# Side-chain requirements of a minibinder against a DsrE family protein

The target was a DsrE family protein, represented by a sequence that may cover only one of its domains: MNYLLIINSSETETIWNAFRFGSAALSRGHTVSAFLLGPAVEIEQLGDERFDVQKLLLRFDELGGVALSCGTCLRIRKMDAAAVCPMSTMDDLARLTEEADRVLTF

The starting design was a helical minibinder of 65 residues: VNRRRERADREKVEEYKRTFRRVYNDEEYSRRERRRRIYRLLRKIRAIGSRRVYEEAERFVDRLL

Computed backbone of the complex, before any changes:
Amino acid sequence: MNYLLIINSSETETIWNAFRFGSAALSRGHTVSAFLLGPAVEIEQLGDERFDVQKLLLRFDELGGVALSCGTCLRIRKMDAAAVCPMSTMDDLARLTEEADRVLTF
Amino acid sequence: VNRRRERADREKVEEYKRTFRRVYNDEEYSRRERRRRIYRLLRKIRAIGSRRVYEEAERFVDRLL
Repeated sequence: MNYLLIINSSETETIWNAFRFGSAALSRGHTVSAFLLGPAVEIEQLGDERFDVQKLLLRFDELGGVALSCGTCLRIRKMDAAAVCPMSTMDDLARLTEEADRVLTF
Repeated sequence: VNRRRERADREKVEEYKRTFRRVYNDEEYSRRERRRRIYRLLRKIRAIGSRRVYEEAERFVDRLL
């Protein structure tokens, strides 16, 4: 199945669990895309020893997951997109939503 | 509608070019690892985007590498 994870939080445990779920779904043979919105685009700056979100993002990517960052949200924050979660748009999100079998929000 | 989409596509391409340049110039990584990371990014762009955006990104990568 095609899963779409929409992540709209900078709360580290929330992001950490989103990518834990995404990696578990990838391991079961599903296709998983994760779209970072709002404060979630700050992911490279979020430090938390208990919930290492950068580590989980990298594992998700290694397993074949595709993480994307909202371009508008990055521009508002004057941030560049990380290579692991390249810039995307609301039009891309709408299309991914149309193609998804399941959509989960975090 | 077409003008808005064209502007959005141009913005994506320019951001991807900046990202490619950052990876290409990151001396913390070997030249081989930089190439691997650039091609992984290009594959993601192919998976998510319009054919035109991918083709522009691919042409840029060809000139860069």

The site on the target centred on a loop bearing Ala83, Val84, Pro86 and Met87, together with the strand residues Val66 and Leu68. Around this nonpolar surface lay charged target residues, including Asp61, Arg75, Asp80, Asp92 and Arg95. The binder approached it with its first two helices.

All structures and binding outcomes were predicted by computation, and none was measured. Each mutant was compared with the parent sequence, meaning the best design found up to that point.

## The contact faces of helices 1 and 2

The mutant K12I+R22Y replaced two basic residues on binder helix 1. Lys12 had rested against target Met87 and Thr89 and formed a salt bridge with Asp92, while binder Arg22 had paired with target Asp80 and hydrogen-bonded to the backbone of Ala81. The mutant was predicted to bind more weakly than the parent sequence. It could not be placed reliably on the target. Removing two partners of the target's aspartates was a plausible cause, although the edits could not be judged separately.

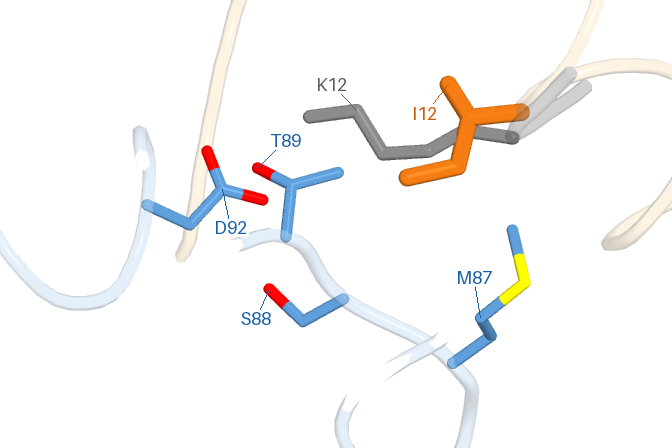
The K12I edit, with the old side chain in gray, the new one in orange, and target Met87, Ser88, Thr89 and Asp92 in blue. The close-ups each come from a single predicted structure, whose polar contacts are dashed; the text follows the consensus of the predictions, so the two can differ.

On helix 2, L41H+I48E altered Leu41, which had lain against target Pro86, and Ile48, which had touched target Leu68 and made a backbone hydrogen bond to Arg95. Relative to the parent sequence, this binder showed a large loss of predicted affinity. No dependable arrangement of the complex emerged. Polar groups are costly to bury against proline and leucine, which may have made either replacement unsuitable.

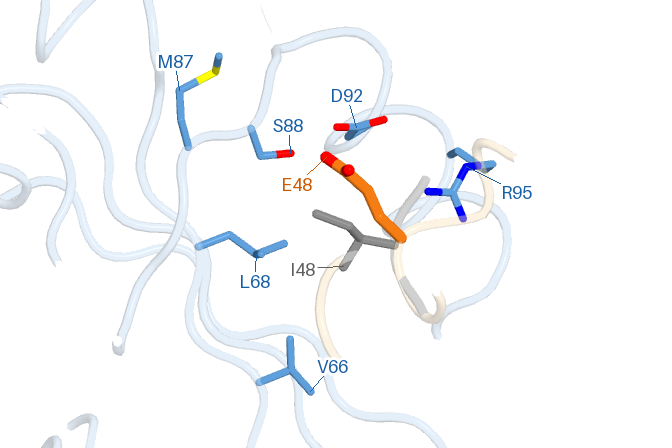
The I48E edit, laid onto the parent pose, with target Val66, Leu68, Met87 and Arg95.

The edits K12M+E15L made two helix 1 positions nonpolar. Binder Lys12 had paired with target Asp92, and binder Glu15 had contacted target Met87 and the Ala81 backbone while lying near the like charge of Asp80. In the predictions, the pair fell far below the parent sequence. Its binding geometry remained uncertain. Any relief of repulsion at position 15 was apparently outweighed, perhaps by the loss of the lysine's salt bridge.

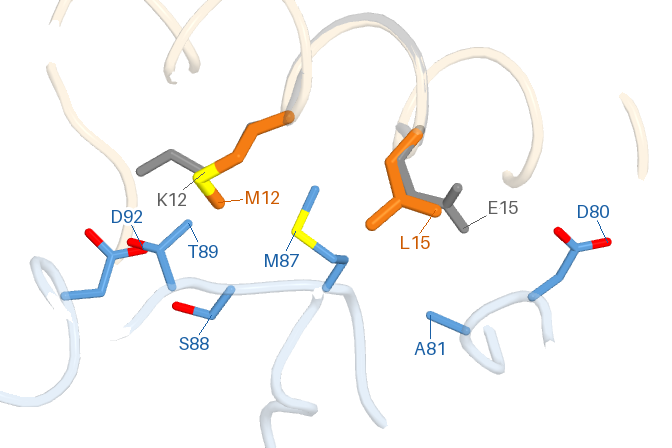
K12M+E15L, superimposed on the parent pose, near target Asp80, Ala81, Met87 and Asp92.

In R40H+G49D, the first edit removed an arginine that had formed a salt bridge with target Asp61 and hydrogen bonds to the backbone of Asp61 and Gly65. The second replaced a loop glycine that had grazed target Arg95. This binder was computed to underperform the parent sequence by a wide margin, and its position on the target was unresolved. Histidine, being shorter and mostly neutral, probably could not replace arginine, but the aspartate may also have disturbed the loop.

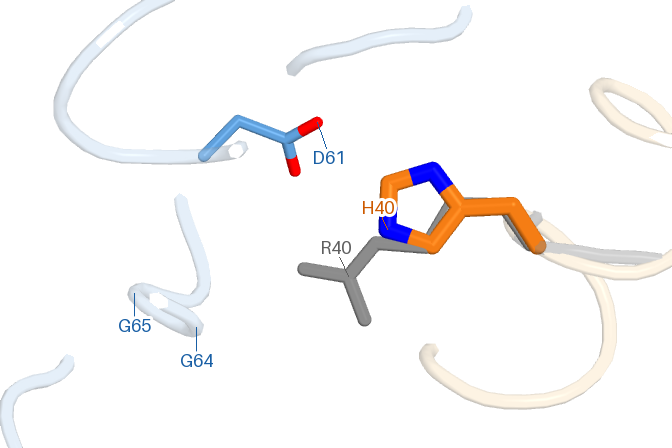
The R40H edit, laid onto the parent pose, beside target Asp61, Gly64 and Gly65.

## The charged rim and the binder loop

The single edit E15N exchanged the glutamate beside target Asp80, Ala81 and Met87 for a shorter, neutral amide. The mutant was predicted to bind more tightly and became the parent sequence. Binder Asn15 kept the contact with target Met87 but lacked the hydrogen bond to Ala81, and binder Arg40 lost its bond to the backbone of target Asp61. A gain despite these losses suggested that the negative charge near target Asp80 had been a liability.

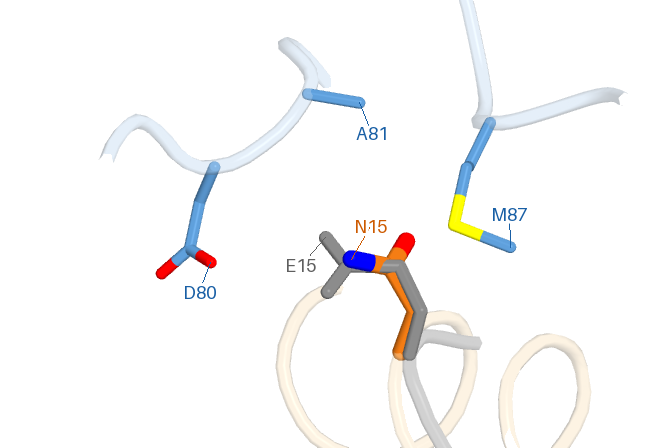
The E15N edit with target Asp80, Ala81 and Met87.

The mutant R37L+G49A changed binder Arg37, a helix 2 residue with no persistent target contact, and Gly49, at the fringe of target Arg95. Compared with the parent sequence, it lost predicted affinity. Neither new residue engaged the target steadily. Elsewhere, binder Arg22 lost its salt bridge to target Asp80, and binder Arg40 its hydrogen bond to target Gly65, so the effect may have been indirect.

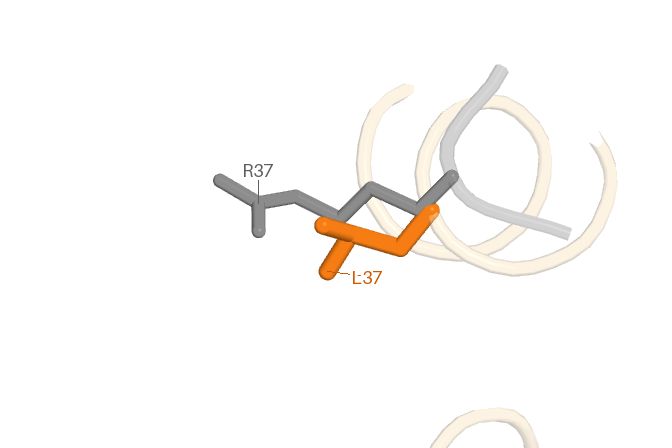
The R37L edit, with no target residue near enough to be drawn.

The edit E11L put leucine in place of the helix 1 glutamate that had formed a salt bridge with target Arg75. Its computed standing was far below that of the parent sequence. No trustworthy model of the complex resulted. This mutant alone could not distinguish a need for the salt bridge from an intolerance of a nonpolar side chain.

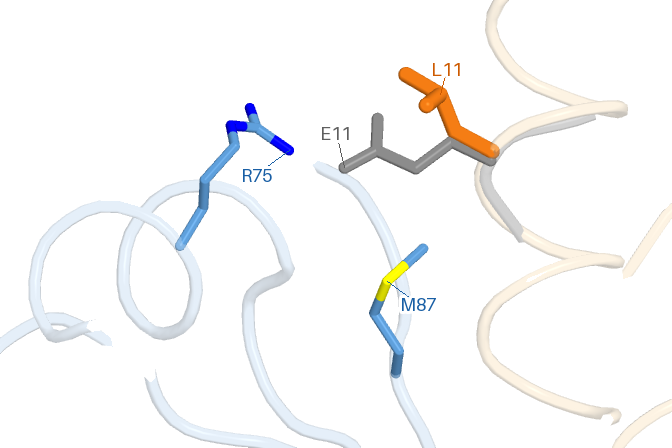
The E11L edit, superimposed on the parent pose, with target Arg75 and Met87.

The edit E11R reversed the charge of the same partner of target Arg75. This binder was predicted to perform about as well as the parent sequence, which was retained. Binder Arg11 now lay close to a like charge, so the salt bridge appeared dispensable. Taken with the leucine result, this suggested that position 11 suited a long, hydrophilic side chain of either charge.

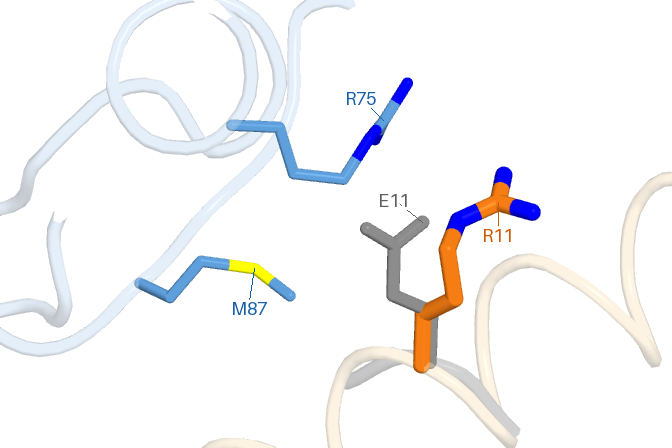
The E11R edit with target Arg75 and Met87.

In the binder loop, G49K introduced a long, basic side chain where glycine had only brushed target Arg95. Predicted binding was much weaker than for the parent sequence. The mutant had no reliable placement from which to read contacts. Repulsion from that arginine, crowding and strain in the loop were all possible explanations.

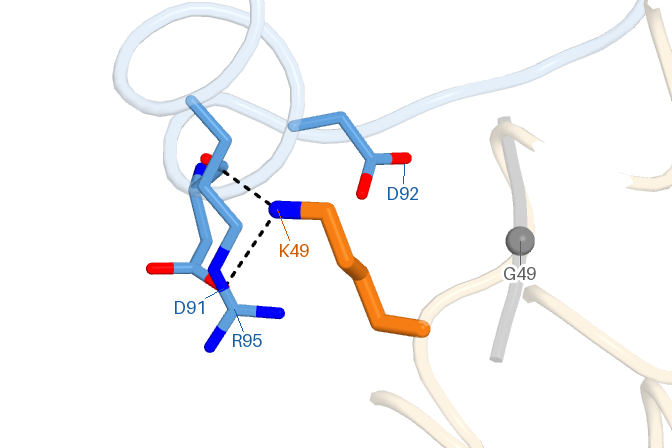
The G49K edit near target Asp91, Asp92 and Arg95.

## The nonpolar centre and its borders

The edits L41N+K44E changed two helix 2 residues that had both rested on target Pro86. Binder Lys44 had also touched target Val66, paired with Asp61 and donated a hydrogen bond to the Val84 backbone. Against the parent sequence, the mutant showed a steep drop in modelled affinity, and its orientation was poorly defined. Glutamate would be expected to repel target Asp61, and asparagine to cover proline poorly, but their shares were unknown.

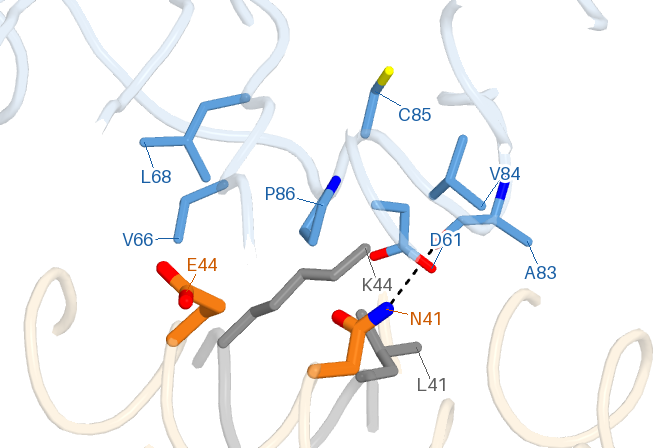
L41N+K44E with target residues including Asp61, Val66, Val84 and Pro86.

The mutant N15V+I48T replaced binder Asn15, which had contacted target Met87, and binder Ile48, which had covered target Leu68. It ranked far beneath the parent sequence in the predictions, without a credible bound structure. Threonine offers less nonpolar surface than isoleucine, and the branched valine may have fitted poorly at position 15. Either edit could have been responsible.

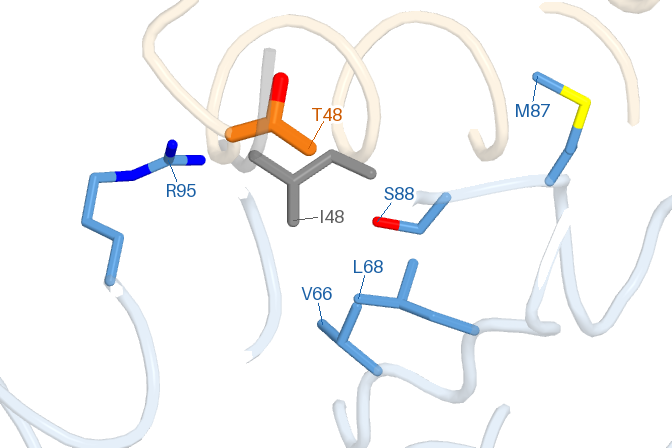
The I48T edit, laid onto the parent pose, with target Val66, Leu68, Met87 and Arg95.

Made alone, G49A added a methyl group to the glycine bordering target Arg95. The binder was computed to behave much like the parent sequence, and the edit was not kept. Binder Ala49 made no lasting target contact. The loop thus seemed to accept a small residue, and the earlier decline with R37L+G49A probably arose from R37L or from the combination.

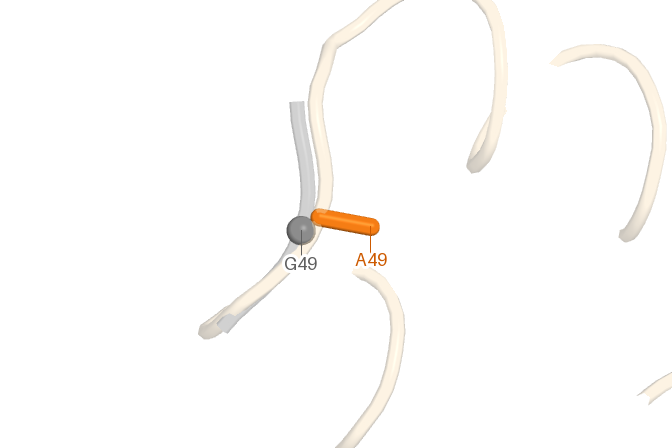
The G49A edit, with no target residue within drawing range.

The pair R40N+K44E replaced both binder residues that had formed salt bridges with target Asp61, and that had also bonded to the target backbone at Gly65 and Val84. The mutant was predicted to bind far more weakly than the parent sequence. It adopted a different pose, in which binder Asn40 had no steady partner and Glu44 hydrogen-bonded to the backbone of target Ala83. The two basic residues had probably helped to hold helix 2 in register.

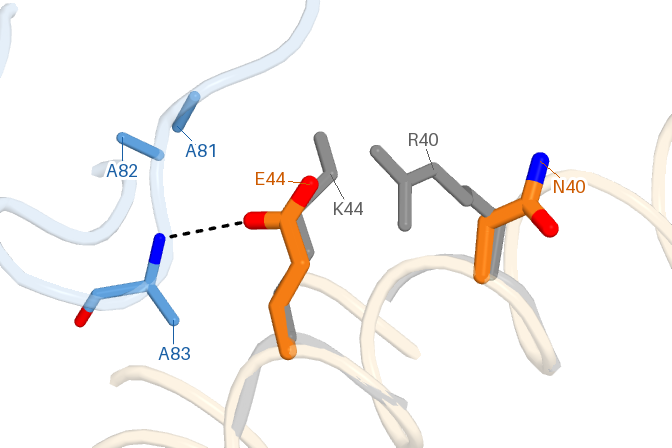
R40N+K44E, with the old binder laid onto the new pose, beside target Ala81, Ala82 and Ala83.

The edits N15S+R46A shortened binder Asn15, next to target Met87, and binder Arg46, which had made no regular target contact from helix 2. This binder outperformed the parent sequence in the predictions, and both edits were carried forward. Binder Ser15 still touched target Met87, binder Ala46 remained unengaged, and binder Tyr16 gained a contact with target Pro86. The smaller serine may have let helix 1 settle closer, while alanine may have stabilised helix 2; neither effect was isolated.

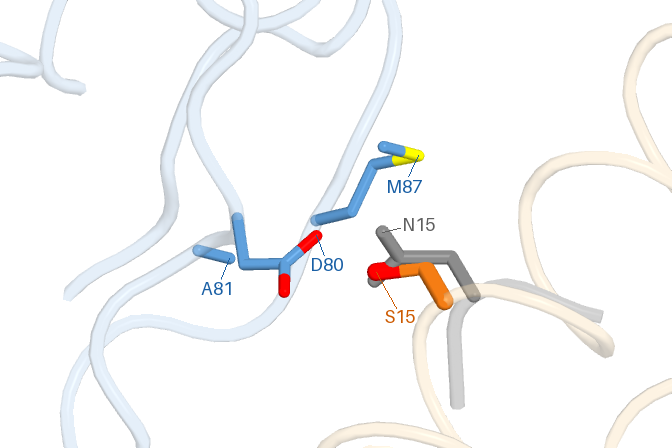
The N15S edit with target Asp80, Ala81 and Met87.

## Side chains along the binder helices

The mutant R18K+K44R preserved charge at both positions. Binder Arg18 had formed a salt bridge with target Asp80, while binder Lys44 had engaged target Asp61, Val66, Val84 and Pro86. Predicted binding was nevertheless far weaker than for the parent sequence. Both salt bridges survived, but binder Arg44 bonded to the backbone of target Ala83 instead of Val84 and lay against Val84 and Pro86. Binder Ala47 gained a contact with target Val66, and binder Arg40 lost its bond to target Gly65. The bulkier arginine may have disturbed a close fit, although these changes did not fully explain so large a decline.

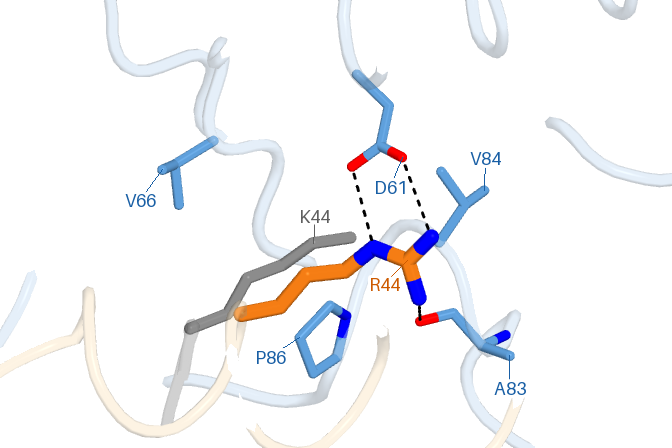
The K44R edit among target Asp61, Val66, Ala83, Val84 and Pro86.

The edits K12R+L41F enlarged the binder's partners for target Asp92 and Pro86, respectively. Compared with the parent sequence, the mutant suffered a large loss of computed affinity. Yet binder Arg12 kept the salt bridge and touched target Met87, Ser88 and Thr89, binder Phe41 reached target Ala83 as well as Pro86, and binder Ser15 gained a hydrogen bond to target Asp80. The contacts did not account for this outcome.

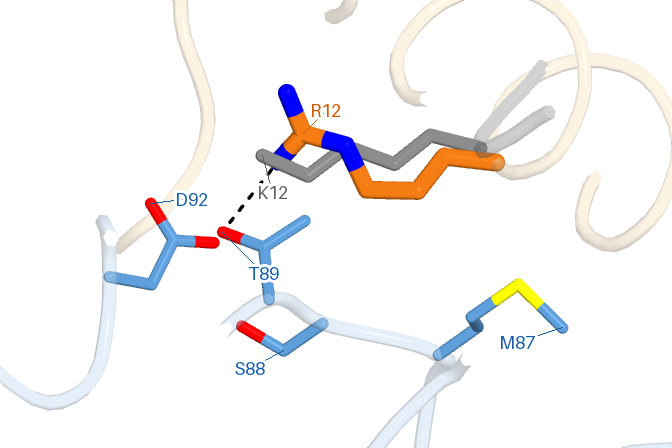
The K12R edit with target Met87, Ser88, Thr89 and Asp92.

In R40V+L41R, the arginine effectively moved one place along helix 2. Binder Arg40 had held target Asp61 and Gly65, and binder Leu41 had covered target Pro86. The predictions placed this mutant far behind the parent sequence. Binder Arg41 took up a salt bridge with target Asp61, but the pose shifted, binder Val40 had no stable contact, and Lys44 lost its hold on target Val84 and Pro86. The placement of the charge therefore seemed to matter as well as its presence.

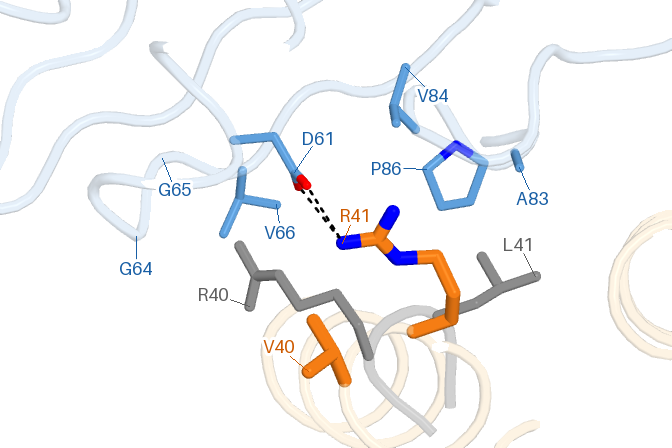
R40V+L41R with target residues including Asp61, Gly65, Val84 and Pro86.

On helix 3, E55D shortened a glutamate that had made no sustained contact with the target. The binder was predicted to perform much like the parent sequence, which stayed unchanged. Binder Asp55 was equally unengaged, consistent with a conservative edit outside the interface.

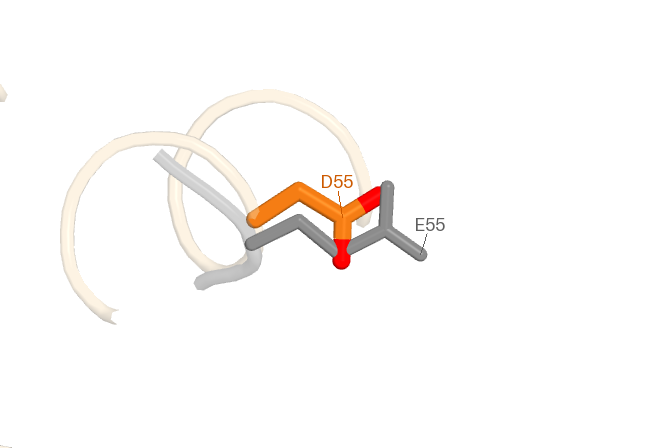
The E55D edit, with no target residue close enough to appear.

The mutant A8E+T19A changed two helix 1 residues: Ala8, which had lacked a steady target partner, and Thr19, which had rested on target Ala83. It was predicted to bind more tightly than the parent sequence, and both edits were kept. Binder Glu8 only skimmed target Thr89, while binder Ala19 preserved the contact with target Ala83, which binder Leu41 now also reached. A smaller residue at position 19 may have allowed a closer approach, although a contribution from A8E could not be excluded.

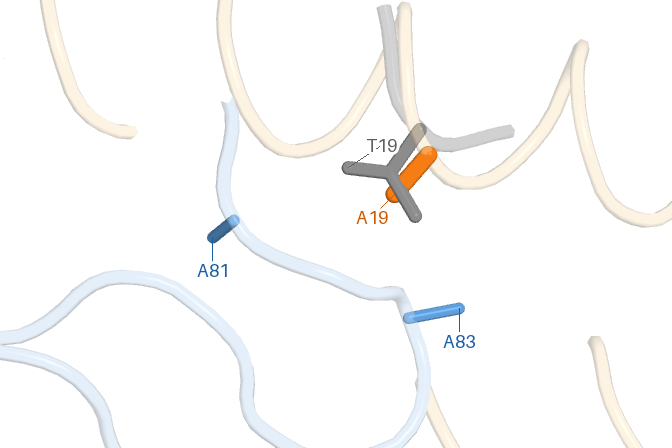
The T19A edit with target Ala81 and Ala83.

## The interface as a whole

The best design overall carried A8E+E15S+T19A+R46A relative to the start: VNRRREREDREKVESYKRAFRRVYNDEEYSRRERRRRIYRLLRKIAAIGSRRVYEEAERFVDRLL

It was predicted to bind far better than the starting design, and its interface was modelled with confidence.

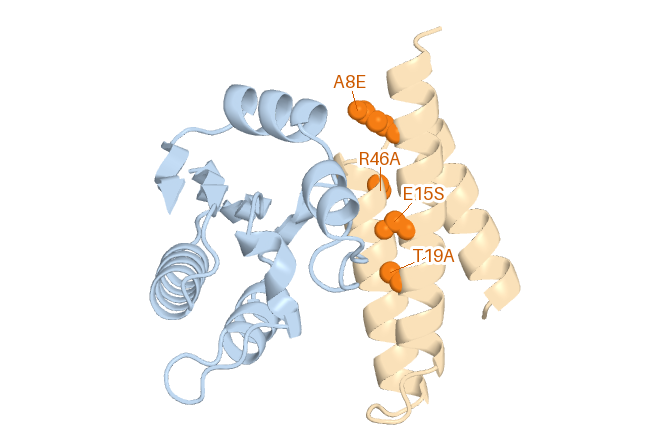
The whole final complex, with the target in pale blue, the binder in pale orange and the side chains that differ from the start as orange spheres.

The predictions favoured a binder that covered the target's nonpolar centre and met the surrounding aspartates with basic side chains. Binder Tyr16 lay on target Pro86 and Met87 and bonded to the Met87 backbone, although it was never varied. Aliphatic residues suited binder position 41, where leucine covered target Ala83 and Pro86, and position 48, where isoleucine covered target Leu68. At the rim, binder Lys12 paired with target Asp92, binder Arg18 and Arg22 with target Asp80, and binder Arg40 and Lys44 with target Asp61. The favoured designs also had a small, neutral, polar residue at binder position 15 and a long, charged one at 11, and the best had alanine at 19.

The predictions argued against an acidic residue at binder position 15, leucine at 11 and lysine at 49, where glycine or alanine sufficed. Every mutant that altered binder Lys12, Arg40, Leu41, Lys44 or Ile48 also fared worse, although each carried two edits, so the individual costs remained uncertain. Even preserving charge or adding contacts gave no assurance of predicted affinity. The computed gains came from designs that left these anchors intact and had smaller side chains facing the target loop.